# Editing a nanobody against a Streptomyces DsbA family protein

The target is a DsbA family protein from Streptomyces.

Target sequence: MSDSTTAPASPVVLEAWFDLQCPDCFQALDDVRALREKYGDRLDVQLRHFPLAKHKHAYAAAQAAEEAFEQGKGWPYAEALLARTAELGERGEPVLMEVATELGLDAEEFDTALIDGRHLLTVDADEAEGKAIKVTGTPTYVVDGERLDGGQSQDGLRARIEEITDRLLGG

Starting nanobody, numbered sequentially along the chain: QVQLVESGGGLVRTGGSLRLSCAASGSLSSNYLMKWYRQAPGLQREWIATIATNGRIAYASSVEGRFTGSRENEETVYLYLNNLEPEDTAVYYCEVYFRSTRTSYWGQGTQVTVSS

The predicted pose of the binder on its target:
Amino acid sequence: MSDSTTAPASPVVLEAWFDLQCPDCFQALDDVRALREKYGDRLDVQLRHFPLAKHKHAYAAAQAAEEAFEQGKGWPYAEALLARTAELGERGEPVLMEVATELGLDAEEFDTALIDGRHLLTVDADEAEGKAIKVTGTPTYVVDGERLDGGQSQDGLRARIEEITDRLLGG
Amino acid sequence: QVQLVESGGGLVRTGGSLRLSCAASGSLSSNYLMKWYRQAPGLQREWIATIATNGRIAYASSVEGRFTGSRENEETVYLYLNNLEPEDTAVYYCEVYFRSTRTSYWGQGTQVTVSS
Repeated sequence: MSDSTTAPASPVVLEAWFDLQCPDCFQALDDVRALREKYGDRLDVQLRHFPLAKHKHAYAAAQAAEEAFEQGKGWPYAEALLARTAELGERGEPVLMEVATELGLDAEEFDTALIDGRHLLTVDADEAEGKAIKVTGTPTYVVDGERLDGGQSQDGLRARIEEITDRLLGG
Repeated sequence: QVQLVESGGGLVRTGGSLRLSCAASGSLSSNYLMKWYRQAPGLQREWIATIATNGRIAYASSVEGRFTGSRENEETVYLYLNNLEPEDTAVYYCEVYFRSTRTSYWGQGTQVTVSS
């Protein structure tokens, strides 16, 4: 307890495997926010992409989020987009640009990034890794190598994440 | 952490070819991408190609068909520049991009100059 001022420990990494057109991932943001509030810099919540085939615009949304991360507003972009999953499903790519504009991103660079494929392989690499570790739905979390499925049983999920995180931080 | 050294630039005539190399040293995790960019004077840095560890390569439309990437090993990638035009004149940069942390390391760049 008294040792926190001598050297910063590496943060615990929590991977959040999300589909950005998925309403359940929007609901999961409550847990993400609570975990960030509890652990601060001791927990690094990383967005990992798992666009589901049934969500026509999820793949493009993942690429858009990567451009928003490049421009320094990645999580604000992902959260704003998740608040509009139904609209994204109906209208598609225009919603991606509207969110970028609302957040003050560089619209010309953002539009170019959606077209030129610069983030394509980043999203593909996430999808391949997710399949390799048996992600089958979203949201799914990974911490300390343990996959925690949020789509079928969300009860106790945050508590389990906290249990693992506390163990890694407290030793 | 990671250091990158680009090489292989130079002066060539229109229609010429060059091979650029990017050598990484340091700690490379399993979840990274190597990317090529270029920057001409007064312009923004332009993405050119991404080379994934599984051998897949993506190209910007401006260079597709003329430029070819390849990966020799975990630390070294190439970019073959063919049918060069004066508009390809730029400093070419290599980036190692760690996917999970979104952390980038850049090299110093190598100058490519294409004369008419």

All structures and effects on binding described here are computational predictions, not measurements.

## The CDR loops and the target's helices

The starting design is the first template, and the first mutant is L33H/I57L/Y97F. In CDR1, L33 rests against target T122; in CDR2, I57 grazes target L121; and in CDR3, Y97 hydrogen-bonds to target E66. The combination is predicted to be strongly deleterious. No reliable complex emerges, so the cause is uncertain, although histidine makes position 33 more polar and phenylalanine lacks tyrosine's hydrogen-bonding hydroxyl.

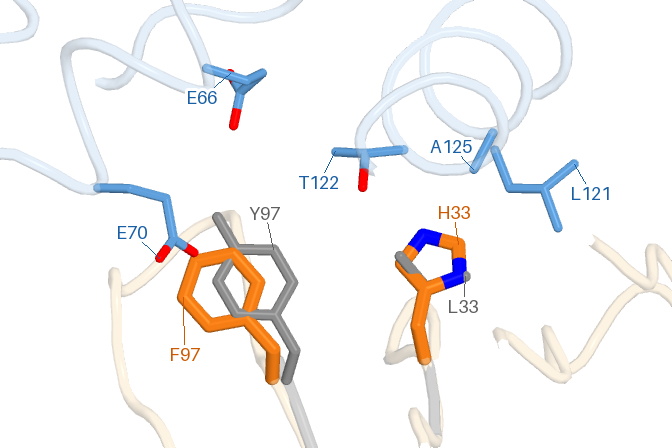
L33H and Y97F are overlaid on the template's pose near target E66, L121 and T122, with old side chains gray, new ones orange and target residues blue. In every panel, a dashed line is a polar contact in that particular model; the discussion ignores those that don't recur across predictions.

N31Q/T50A/S100T changes one residue in each loop. N31 lightly touches target R48 and E129, T50 packs against target L121, and S100 skims target Q46 and R48. This mutant is expected to reduce affinity. T100 gains a backbone hydrogen bond to target Q46 and Q31 remains peripheral, but A50 hardly reaches target L121. The lost packing may outweigh the gains.

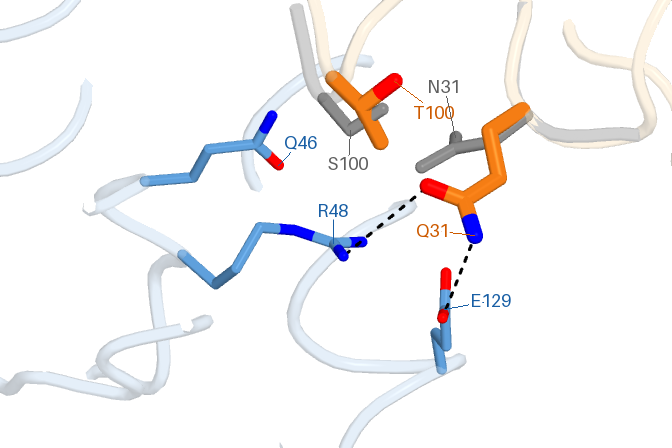
S100T and N31Q are shown with target Q46, R48 and E129.

In A58V/R99E/S100R, the edit at 100 accompanies changes to A58, which contacts target L121, and R99, which forms salt bridges with target E66 and D126. Binding is predicted to weaken. The nanobody adopts a different pose, with E99 against target R118, H119 and T122, and R100 making no lasting contact. Placing a negative charge between acidic residues plausibly disfavors the original arrangement.

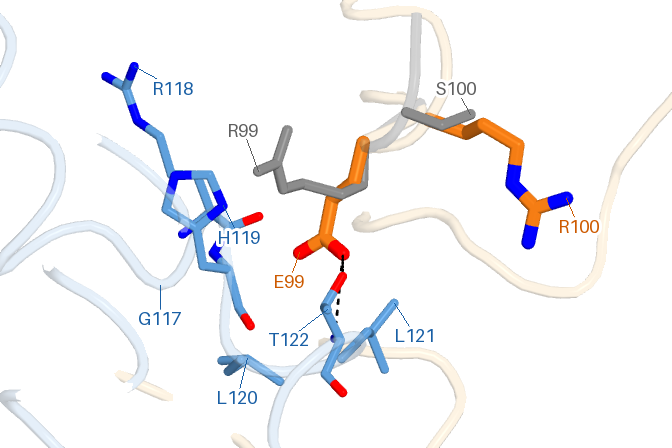
R99E and S100R are shown near target R118, H119 and T122, with the template overlaid on the mutant's pose.

R56D/I57V/Y97V replaces R56, which packs on target L121 and pairs with target D124, along with the marginal I57 and the Y97 that bonds to target E66. These edits are predicted to be beneficial, and the mutant becomes the template.

D56 keeps the packing but loses the salt bridge, V57 stays marginal, and V97 makes no stable contact. In CDR3, S100 and R102 gain hydrogen bonds to target E15 and Q46, respectively, while R99 loses its bond to the target L47 backbone. A smaller residue at 97 may let this loop settle differently, but no edit can be credited separately.

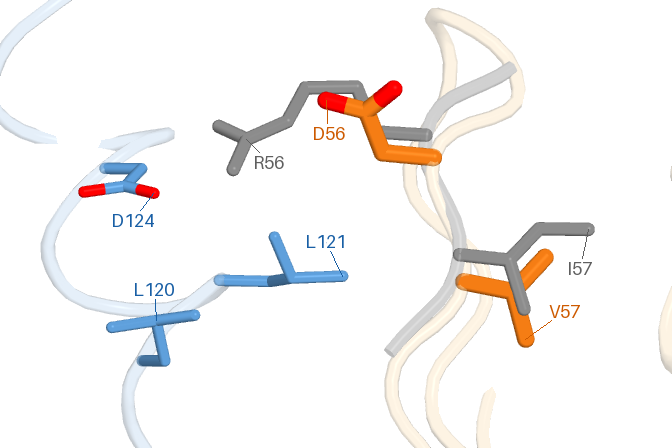
R56D and I57V are shown with target L120, L121 and D124.

## CDR3 at the target's strands, and the CDR1 and CDR2 contacts

N31F/Y59H/T101M alters N31, now packed against target E129; Y59, which brushes target D116; and T101, whose backbone bonds to target Q46. The model predicts weaker binding. All these contacts persist and M101 adds packing on target V13, but R102 loses its bond to target Q46. The contacts offer little explanation beyond that loss.

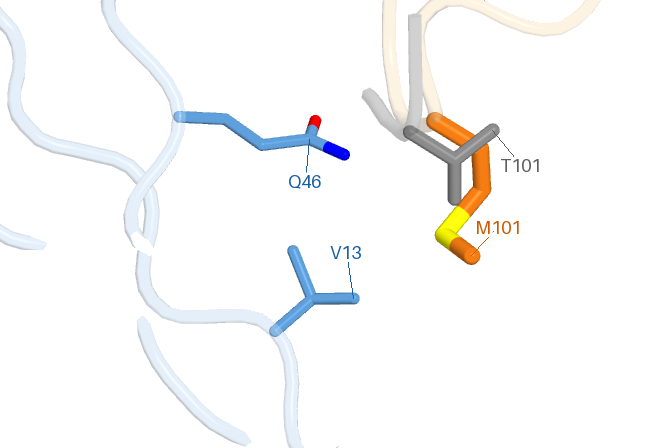
T101M is shown beside target V13 and Q46.

In the template, L33 lies against target L121 and T122, and S100 bonds to target E15. Replacing both with asparagine, L33N/S100N, is expected to reduce affinity sharply. The pose shifts: N33 hydrogen-bonds to target T122, and N100 packs on target Q46 instead of bonding to target E15. Binder K35 pairs with target E70, but binder E95 also approaches that acid. A polar contact at 33 appears to be a poor substitute for leucine's packing.

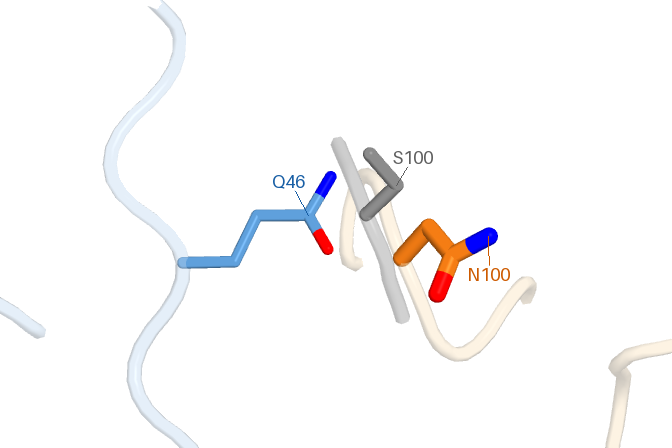
S100N is shown near target Q46, with the template overlaid on the mutant's pose.

N31S/A58P/R99D edits the residues that meet target E129, target L121 and the target's E66/D126 pair, respectively. A large loss of affinity is predicted, and the model cannot place the nanobody with confidence. Aspartate at 99 would face the acids that arginine complements, while proline could distort the backbone at 58.

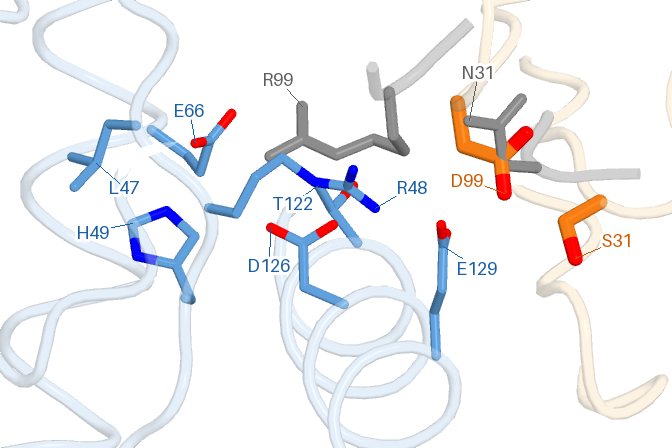
R99D and N31S are overlaid on the template's pose near target E66, D126 and E129.

N31R/A58L/T101Q puts larger side chains at the contacts with target E129, L121 and Q46, in that order. The set is predicted to be highly deleterious. With no dependable pose, the reason is open, though leucine may crowd a space that suits alanine. The chance for R31 to pair with target E129 is apparently not enough.

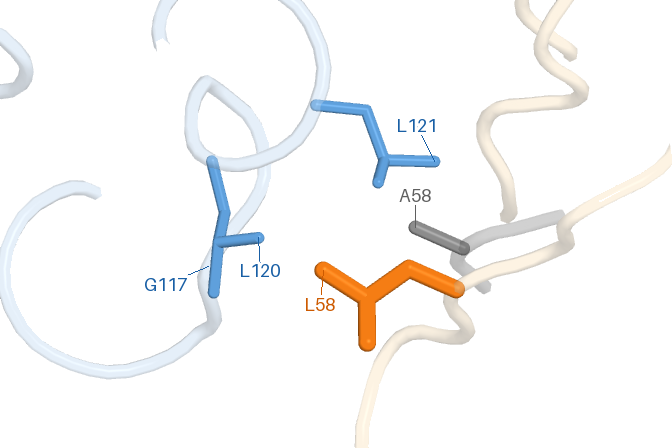
A58L is shown with target G117, L120 and L121.

N31D/D56E/T101V is chemically more conservative, changing N31 beside target E129, D56 on target L121 and T101 at target Q46. Binding is predicted to weaken greatly. E56 retains its packing, but D31 and V101 lose steady contact, and binder S100 and R102 give up their bonds to target E15 and Q46. Repulsion between D31 and target E129 is one likely contributor.

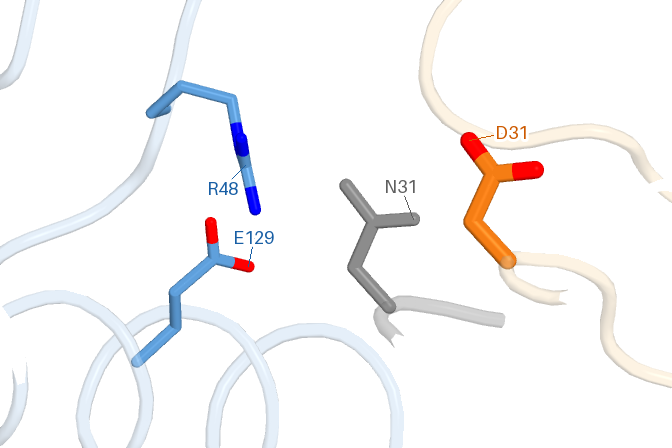
N31D is shown near target R48 and E129.

N31Y/L33F/A58M adds bulk where N31 meets target E129, L33 meets target L121 and T122, and A58 meets target L121. Expected affinity falls steeply, and no credible binding pose is found. Positions 33 and 58 stay hydrophobic, which suggests that size and shape matter here as well as polarity.

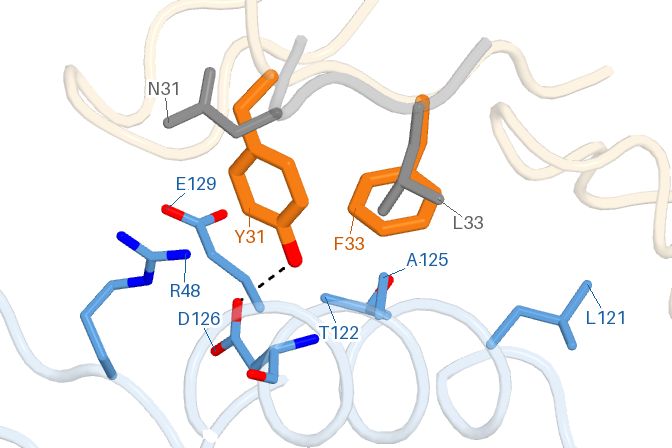
L33F and N31Y are shown with target L121, T122, A125 and E129.

T50N/S100P replaces the threonine on target L121 and the serine bonded to target E15. The pair is predicted to be strongly deleterious. N50 bonds to the backbone of target R118 and P100 packs on target Q46 and R48, but the original contacts disappear, as does binder L33's packing on target T122. The new interactions seem unable to make up for a looser fit against the helix.

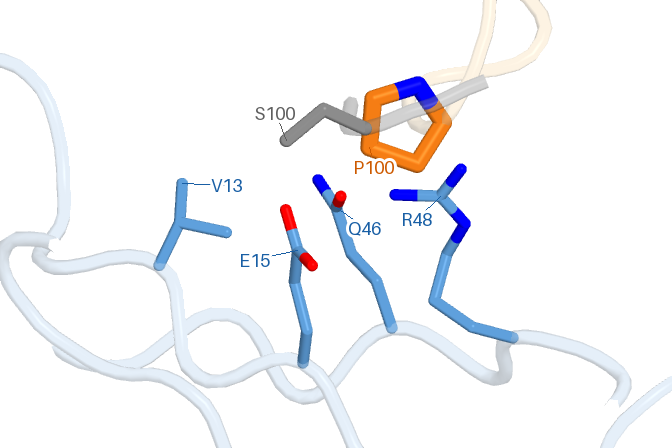
S100P is shown with target V13, E15, Q46 and R48.

## The CDR3 arginines and their surroundings

L33Y/R99H puts rings in place of the leucine on target L121 and T122 and the arginine that bridges target E66 and D126. A severe reduction in affinity is expected, with no well-defined complex. Histidine is shorter than arginine and mostly uncharged at neutral pH, so it probably cannot sustain the salt bridges; tyrosine may also be too large at 33.

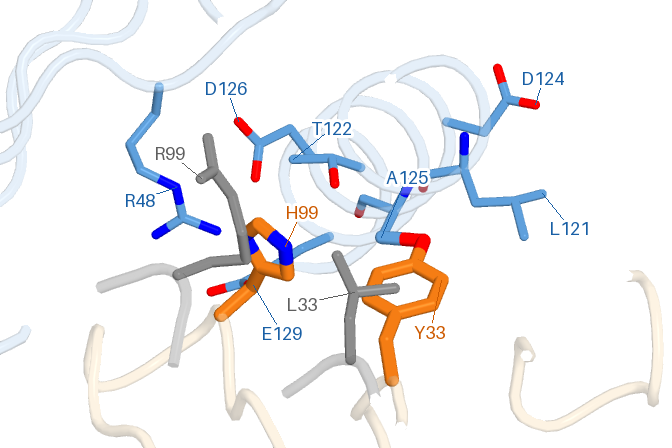
R99H and L33Y are shown with target L121, T122 and D126.

K35R/S100Q/R102E changes K35, which grazes target T122; S100, bonded to target E15; and R102. This arginine pairs with target E66, rests on target F69, and hydrogen-bonds to target Q46 and the L47 backbone. The mutant is predicted to weaken binding. It docks differently, with R35 paired to target D124 and neither Q100 nor E102 in stable contact. Charge reversal beside target E66 is a plausible cause.

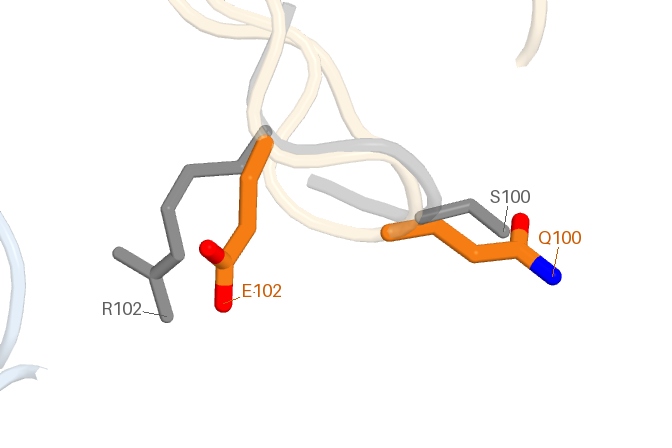
R102E and S100Q are shown with the template overlaid on the mutant's pose and no target residue near enough to draw.

T53P/S100G combines an edit at CDR2's T53, which has no persistent target contact, with removal of the serine side chain that bonds to target E15. It is expected to enhance affinity and is carried forward as the template.

P53 remains out of contact, and G100 only skims target Q46 and R48. Framework W47 gains packing on target G117, although R102 loses its bond to target Q46 and binder E95 nears target E70. The contacts do not clearly explain the gain. Glycine may ease the CDR3 turn, or proline may steady CDR2.

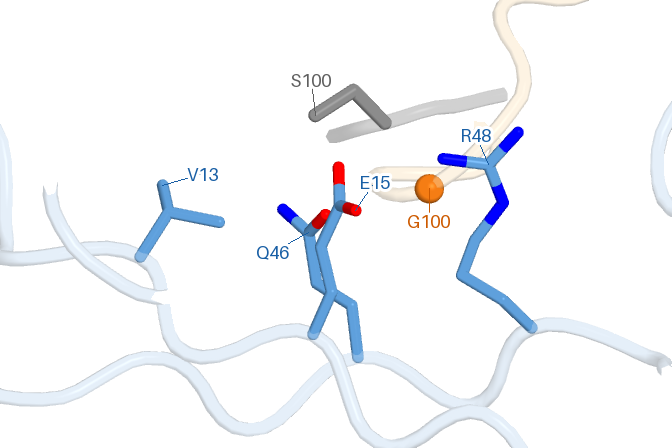
S100G is shown near target E15, Q46 and R48.

## The L121 patch and the loop edges

T50M/A58S/G100N changes T50 and A58, both against target L121, and the glycine near target Q46 and R48. The predicted effect is strongly deleterious. M50 and S58 still pack on target L121 and N100 makes only glancing contacts, while binder W47 loses its packing on target G117. These modest differences leave the size of the loss unexplained.

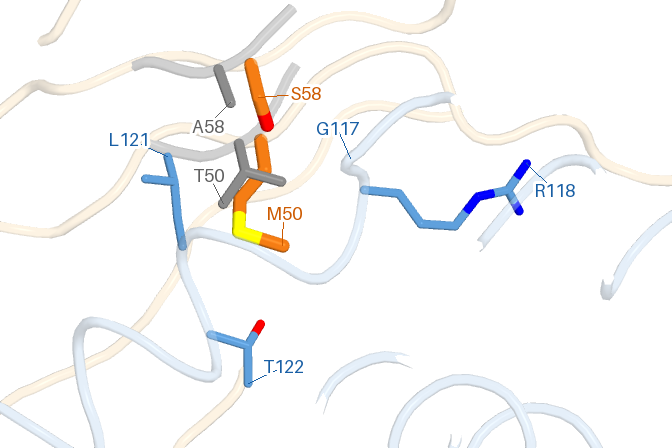
T50M and A58S are shown with target G117, R118, L121 and T122.

L28I/S30G/P53Y involves CDR1 and CDR2 residues that have no steady contact with the target. It is predicted to strengthen binding, so it becomes the template. The new residues also stay out of contact, but neighboring N31 now packs on target A125 and hydrogen-bonds to its backbone. R99 also no longer sits close to the like-charged target R48. The benefit is probably indirect, perhaps through a reshaped CDR1.

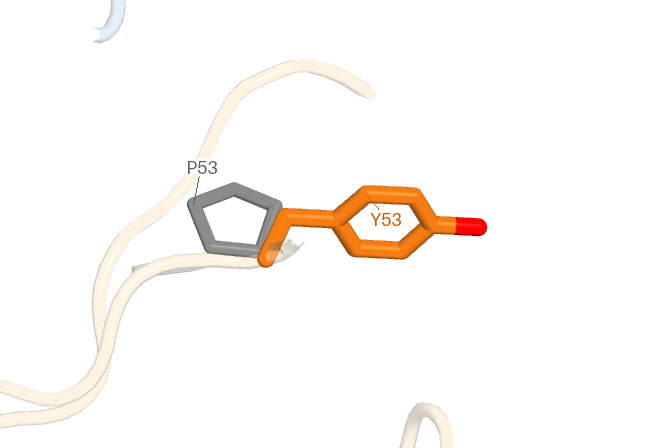
P53Y is shown with no target residue near enough to draw.

N31R/R99W/R102T replaces N31, now bonded to target A125 and E129, together with R99 at target E66 and D126 and R102 at target E66, F69 and L47. Affinity is expected to drop substantially. The model finds no convincing pose, consistent with removing the positive charges that face the target's acids.

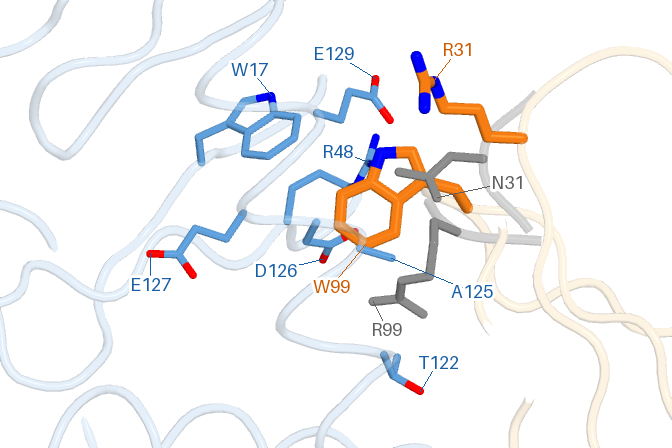
R99W and N31R are overlaid on the template's pose near target T122, A125, D126 and E129.

N31V/R102F keeps R99 while putting hydrophobic residues at the asparagine bonded to target A125 and E129 and the arginine paired with target E66. This mutant is predicted to be highly deleterious and yields no reliable complex. Phenylalanine could in principle pack on target F69, but neither new side chain can supply the polar interactions of the one it replaces.

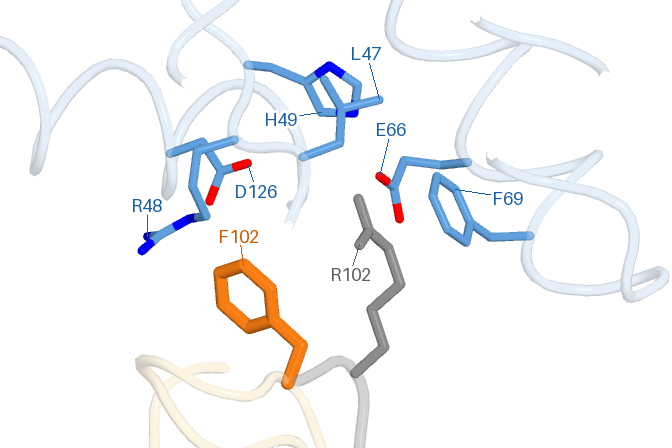
R102F is overlaid on the template's pose near target L47, E66 and F69.

## What the predictions favor

The best design carries L28I/S30G/T53Y/R56D/I57V/Y97V/S100G. It has a confidently modelled interface and is predicted to bind much more strongly than the starting nanobody.

Final sequence: QVQLVESGGGLVRTGGSLRLSCAASGSISGNYLMKWYRQAPGLQREWIATIAYNGDVAYASSVEGRFTGSRENEETVYLYLNNLEPEDTAVYYCEVVFRGTRTSYWGQGTQVTVSS

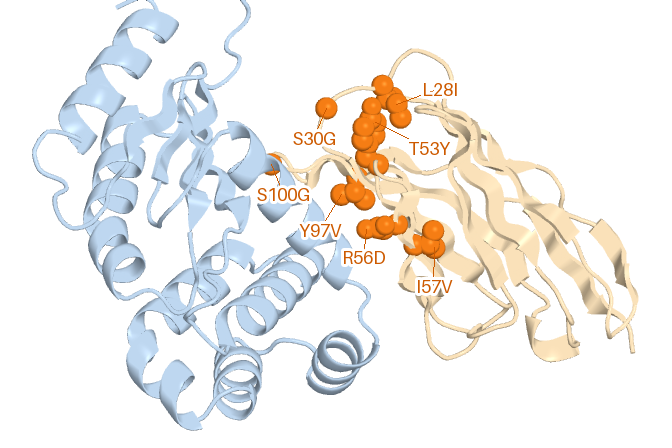
The final complex is shown with the target pale blue, the binder pale orange and side chains that differ from the start as orange spheres.

Every mutant combines edits, so preferences at single positions are inferences. The predictions favor arginine at binder positions 99 and 102. R99 bridges target E66 and D126 and packs on target T122, while R102 engages target E66, F69 and the L47 backbone.

Around target L121 and T122, they favor close packing by modest side chains: L33, T50, D56 and A58. Framework W47, which is never edited, covers target D116, G117 and R118. At the edge, N31 offers a short, neutral amide to target A125 and E129. Glycine at 100 and valine at 97 accompany predicted gains, as do edits at the non-contacting positions 28, 30 and 53, which suggests that loop shape matters too.

The changes to avoid are acidic or neutral replacements for the CDR3 arginines, rings or polar groups at 33, extra bulk at 58, and substitutions for N31 or T50. A new hydrogen bond or salt bridge is not in itself a sign of better predicted binding, especially when it comes at the cost of packing around target L121 and T122.